Designing an antibody against a Micromonospora SCP-2 family protein

The target is an SCP-2 sterol transfer family protein from Micromonospora, or possibly one domain of it.

Target sequence: MADPIAEFFTALTLRHDTAVRKITGTIRCDLVADGRIEYWFVDIKDGDMDVSREKRDADCLIRADKTLFRRFVTGEGNAMVAWLGYRIYIAGRTDLFRAFERLFPGPVGARDPRNLAGGPGSLAR

The binder is an antibody Fv, with heavy and light chains each numbered sequentially.

Starting design: VH: QVQLVESGGVVVQPGGSLRLSCAASGFTFSYSAMHWVRQAPGKGLEWVSLIMNVGGSTHYSDSVKGRFTISRDNSKNSLYLQMNSLRTEDTALYYCAKENDDRDYGEWLDAWGQGTLVTVSS VL: QSVLTQPPSASGTPGQRVTISCSGSSAYIGLFFVNWYQHLPGTAPKLLIYSNSRRPSGVPDRFSGSKSGTSASLAISGLQSEDEADYYCAALGKLNSPVFGGGTKLTVL

Predicted complex (target, then binder):
């Protein structure tokens, strides 16, 4: 059975994403469940992302309940809303969190934001 | 067996400086984040500072920030605390403490030294 | 900043069960684990409970810990005279720095 959190982090190493194209910095995600914690460390250098399981300081620390984080990586939750609602802990460079949050998938069924946002003259399939 | 032995605690005047040392043995020192924790007379435990094992980053309580500097020398299995601009409220027994190496169950201080007494008085 | 509140004292007689509470004031304390330390006069502090409820090797099973929401509890069953000590709860605070409760002095009557 696939682990959607591990799939999300593994996929980061494969592609540049425009959300982090000009970003350099480090992020550590601490995922908490049932008295346990998992660490995911993301090193971003001008959009290139390396992922490891190191427990070390990062420029931005994100600590969240693992079940809640799973909802972010499956498009079933919004990390910005969770941050504003005090459901996740963010420390350090919050600009890195804002860039990182944009890497989560959007809501199911919202495949072309140009159609939803009224984008000019352009359609995708 | 893990052992942590602090040294360097003495009587010092306000405004003075002092360096504490902690000698570590019985574990791979470079694998552990290290902490200083203090206890003032008649008071509880107060966290002072930590230094991470990976990347070497440091953190301080607000009460000591800008005055104290934590450092480590992995080749000597040693942790240090440089204390400057000492105040009478810095009077305490200073403990060296080792953070766990285990990654699955969070963070705790799994070993402590006996402490070294710092007295700041006129 | 984050505050962990403990009763300043507790007492019991040998053989009784005693519970020491630890409550947090931070909205985020539920994302952090609670640890308990025993401090016998004249000795180094000793880890008693980690990760809310786990006992390190060498700690008797009459010591137990639990956590619910922002509250944690240390229970000591079968109280013994050598259990007379100071007990501290701790959790990580800002930037993973430990925050200690004020401590509870346990007296065995």

The site spans target strands carrying I37, Y39, L61, R63 and Y89, and loops that include K55, R56 and D57. Initially, heavy CDR-H2 meets R56 and D57, CDR-H3 reaches R36, Y39, K55 and R63, and light CDR-L1 lies against R63 and Y89. All structures and outcomes here come from computation, with no laboratory measurement.

Q: Is heavy M52Y, in CDR-H2, predicted to improve binding?

A: Yes, and it becomes the current lead. Tyrosine rests against target D57 just as methionine does. Its broad, rigid ring may fit that surface better, but the contacts alone do not explain the gain.

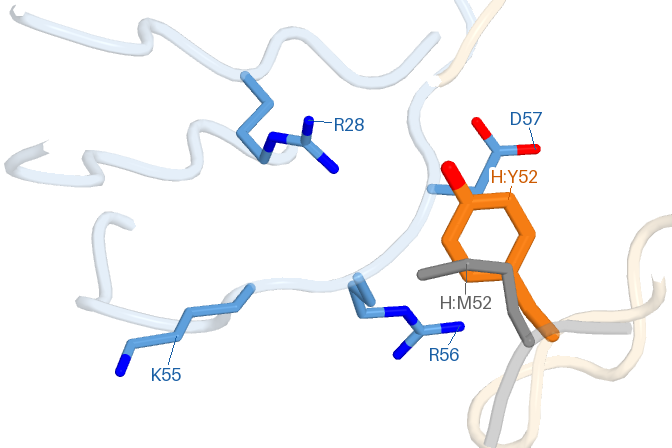
Heavy M52Y near target R28, K55, R56 and D57, with the old side chain gray, the new one orange and target residues blue. These views use one predicted model apiece and draw its polar contacts as dashes; some don't hold up in repeat predictions, and the text doesn't count them.

Q: How does light L95F, in CDR-L3, affect the modelled bound state?

A: It destabilises it, so leucine stays. Leucine nestles against target L61 and A91, whereas phenylalanine loses both and meets G92. The ring is probably the wrong shape for this hydrophobic spot.

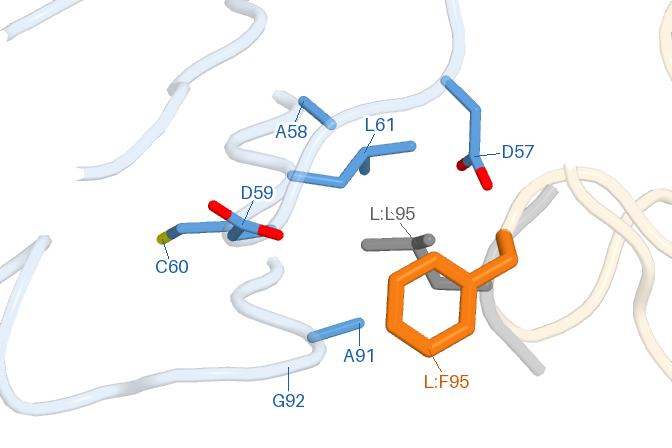
Light L95F with target D57, L61, A91 and G92.

Q: Should heavy G55D, in CDR-H2, be considered a downgrade from the current lead?

A: Yes, a predicted downgrade. Glycine has no lasting target contact, and aspartate only grazes target D57. Light L31 gains target D65, but heavy S57 stops packing against D57. Placing one acid near another may be unfavorable, or the loop may need glycine's flexibility.

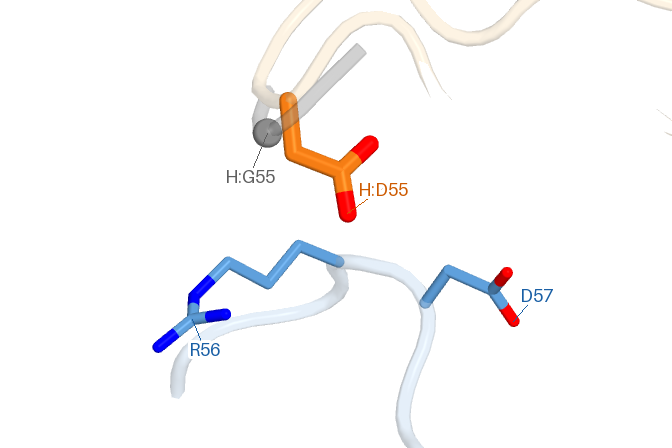
Heavy G55D beside target R56 and D57.

Q: Does light F32R, in CDR-L1, improve predicted binding?

A: No, it makes it far worse. Phenylalanine lies against target R63 and Y89, while the arginine variant cannot be placed reliably on the target. An aromatic ring suits both an arginine and a tyrosine neighbour, so losing it plausibly removes an anchor.

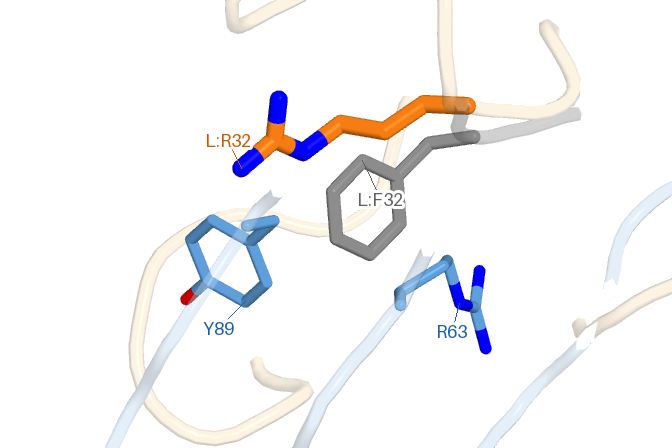
Light F32R with target R63 and Y89.

Q: What impact does heavy S57Q + heavy R103H have on the bound state?

A: It is predicted to be less stable. In CDR-H2, glutamine still touches target D57 but lacks serine's hydrogen bond, and heavy V54 loses target R56. In CDR-H3, histidine preserves arginine's packing and backbone hydrogen bond with target Y39. That casts suspicion on the longer glutamine, though neither mutation is tested alone.

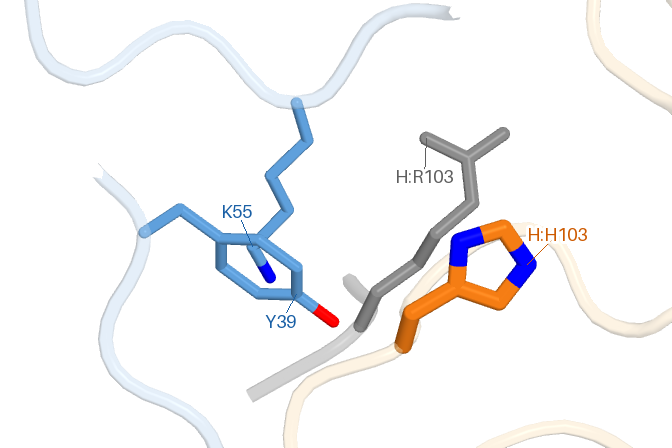
Heavy R103H near target Y39 and K55.

Q: Is heavy E107D + light L31I a step down from the current lead?

A: Yes, the prediction is a step down. In CDR-H3, the shorter acid keeps its salt bridge to target R63 and no longer crowds the like-charged target D30. In CDR-L1, leucine contacts target R63, A64 and I88, with a backbone hydrogen bond to R63. Isoleucine loses that bond and shifts to R87, I88 and Y89.

Elsewhere, heavy D104 trades target R36 and I37 for R53, light L95 loses A91, and heavy Y52 and N100 gain R56 and K55 respectively. The interface seems to rearrange, and the blame cannot be divided.

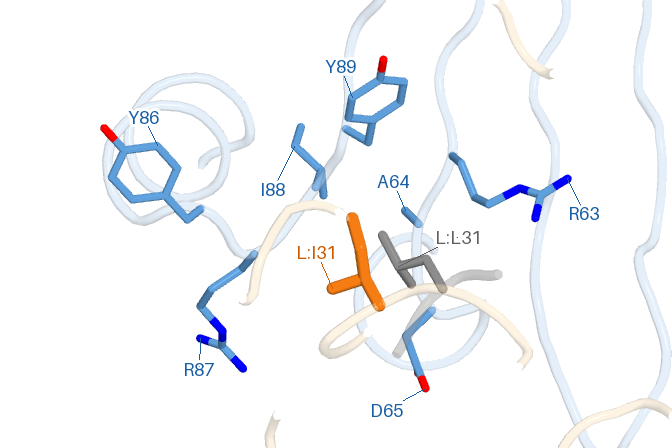
Light L31I with target R63, A64, R87, I88 and Y89.

Q: Is light F32L + light L95H expected to strengthen binding?

A: No, it is expected to weaken it greatly, and no dependable pose emerges. The pair removes the ring against target R63 and Y89 and puts a polar residue where leucine meets L61 and A91. Either could be costly, since both positions have already resisted change.

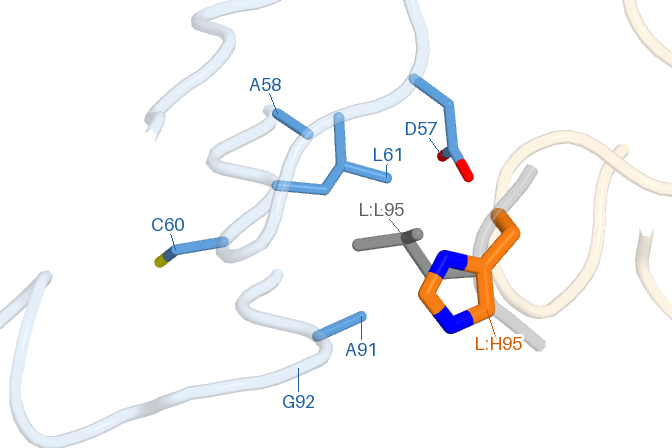
Light L95H near target L61, A91 and G92.

Q: How would you characterise the effect of light Y28F + light L31M, both in CDR-L1?

A: The computed bound state is destabilised. Tyrosine rests on target Y86, I88 and Y89, but phenylalanine holds no lasting contact. Methionine keeps R63 and A64 and trades I88 for R87 and Y89. Like isoleucine, it loses the backbone hydrogen bond to R63. Leucine may seat this loop best, although the missing tyrosine hydroxyl could also matter.

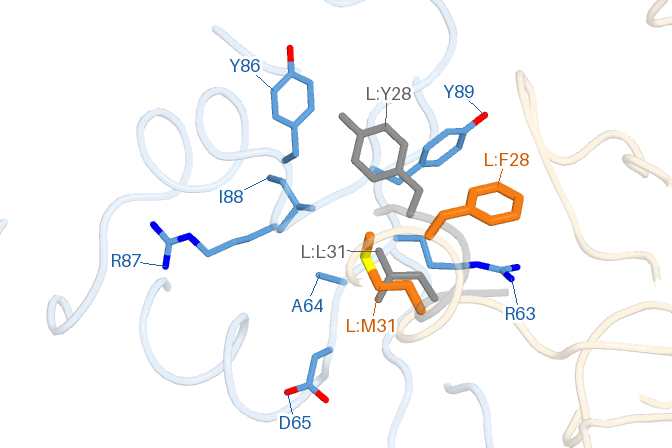
Light Y28F + light L31M with target R63, A64 and Y86 through Y89.

Q: Should heavy R103E + light F33P count as a downgrade?

A: No, it is a predicted upgrade and becomes the current lead. Glutamate gives up arginine's contacts with target Y39. In CDR-L1, proline keeps phenylalanine's contacts with target G35 and I37 but drops V32 and R36.

Heavy G106 gains backbone hydrogen bonds to target Y39 and K55, and heavy Y52 reaches R56, while heavy D104 and Y105 lose their bonds to the R36 and I37 stretch. CDR-H3 appears to resettle. Less positive charge near a basic surface could help, as could a stiffer CDR-L1, but the two effects are not separated.

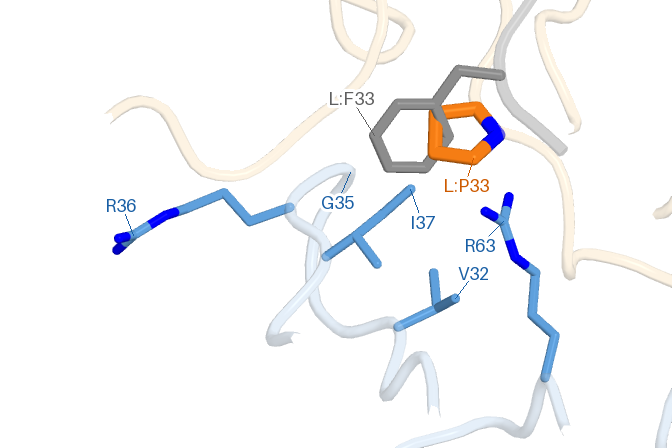
Light F33P with target V32, G35, R36, I37 and R63.

Q: Does heavy H59L, in CDR-H2, improve binding in the model?

A: No, it makes it worse. Histidine packs against target D57 and hydrogen bonds to it, while leucine only brushes it. A nonpolar side chain cannot replace that bond, which probably explains the loss.

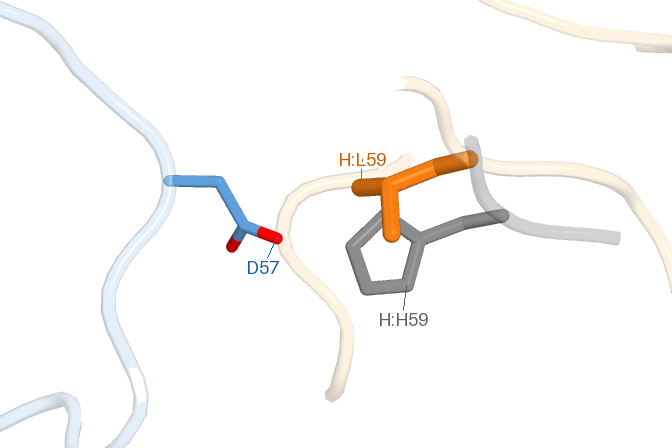
Heavy H59L beside target D57.

Q: What does heavy N100D + light F32E do to the bound state?

A: It is predicted to destabilise it severely, leaving no trustworthy pose. In CDR-H3, asparagine only skims target K55, while light F32 rests on R63 and Y89. Acids near K55 and R63 might seem complementary, yet every variant lacking this ring fares very poorly. Charge apparently cannot replace it, though the aspartate's share is unknown.

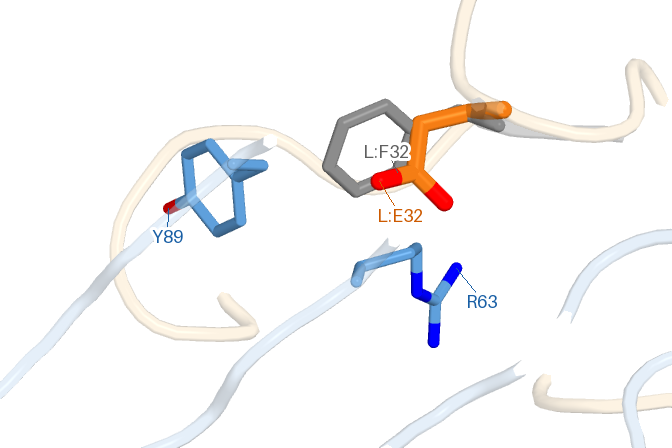
Light F32E, laid onto the earlier design's pose, with target R63 and Y89.

Q: Does heavy N100L + light G93A fall behind the current lead?

A: No, it moves ahead in the prediction and becomes the current lead. Asparagine's slight touch on target K55 disappears, as does that of the CDR-L3 glycine on R63, and neither replacement holds a contact. Instead, heavy Y52 gains K55 and light L95 gains R63 and Y89, while heavy G106 and E107 release Y39. The benefit is probably indirect, through loop shape, and cannot be assigned to either mutation.

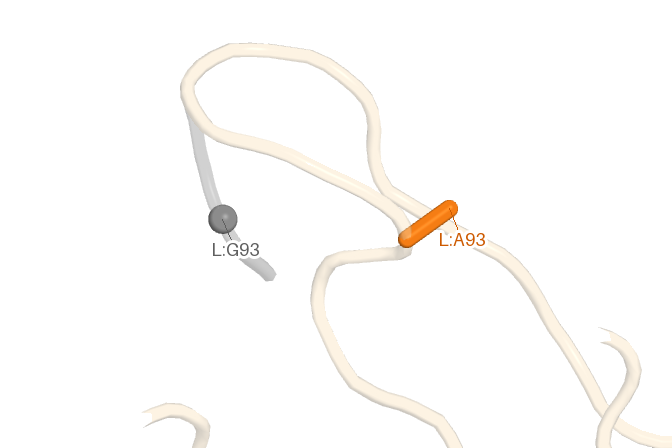
Light G93A, with the old binder laid onto the new pose and no target residue close enough to draw.

Q: Is heavy N53V, in CDR-H2, predicted to help binding?

A: No, it hurts. Asparagine grazes target K55 and valine makes no lasting contact. So small a change in contacts hardly explains the result, though a branched side chain may disturb the loop.

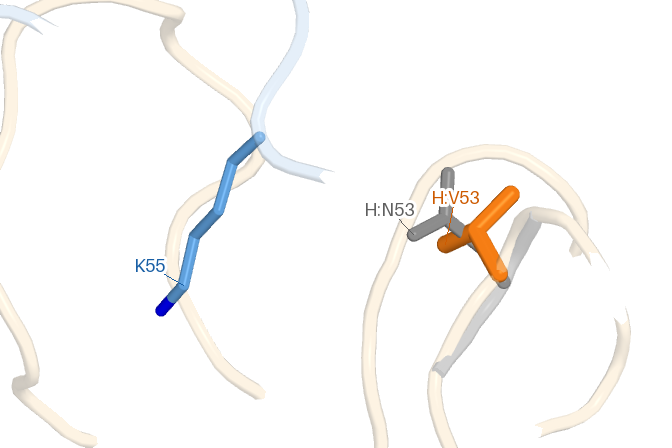
Heavy N53V near target K55.

Q: How does the bound state respond to heavy A33Y + light N96D?

A: It is strongly destabilised in the model, so the current lead stays. In CDR-H1, where alanine has no steady contact, tyrosine packs against target K55 and hydrogen bonds to its backbone, but heavy Y52 loses K55. In CDR-L3, asparagine's hydrogen bond to target D57 gives way to one from aspartate to Y89. Light L31 also gains D65. The tyrosines may compete for space, or D57 may repel the new acid.

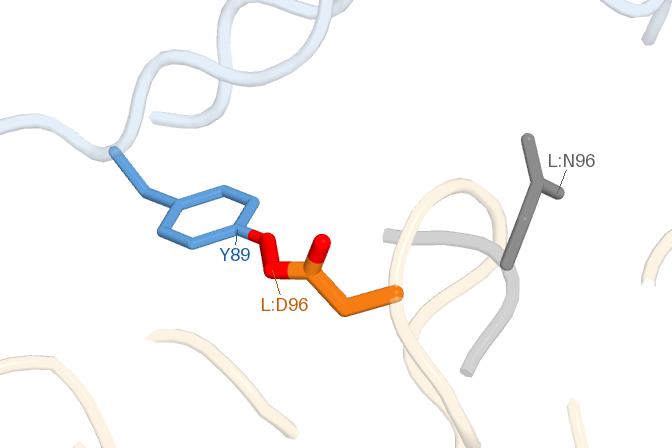
Light N96D with target Y89, the old binder laid onto the new pose.

The best design carries heavy M52Y + N100L + R103E and light F33P + G93A. It is predicted to bind far better than the start, with a confidently modelled interface.

Final design: VH: QVQLVESGGVVVQPGGSLRLSCAASGFTFSYSAMHWVRQAPGKGLEWVSLIYNVGGSTHYSDSVKGRFTISRDNSKNSLYLQMNSLRTEDTALYYCAKELDDEDYGEWLDAWGQGTLVTVSS VL: QSVLTQPPSASGTPGQRVTISCSGSSAYIGLFPVNWYQHLPGTAPKLLIYSNSRRPSGVPDRFSGSKSGTSASLAISGLQSEDEADYYCAALAKLNSPVFGGGTKLTVL

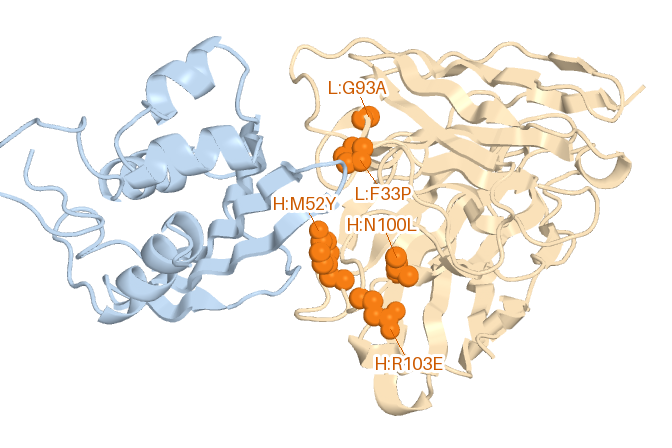
The final complex, with the target pale blue, the binder pale orange and the changed side chains as orange spheres.

The predictions favor a binder that covers target R63 and Y89 with an aromatic ring at light 32, supported by leucines at light 31 and 95 and tyrosine at light 28. Heavy E107 and E99 supply salt bridges to target R63 and K55. Around target D57 they favor neutral hydrogen bonding partners, namely heavy S57, heavy H59 and light N96. Tyrosine suits heavy 52, where it finally lies along target K55 to D57 and hydrogen bonds to R28.

They also favor heavy E103 with light P33, which sits on target G35 and I37, and heavy L100 with light A93, each supported only as a pair. They argue against replacing the light F32 ring, enlarging light L95, adding acids near target D57, or sacrificing the hydrogen bonds that surround it.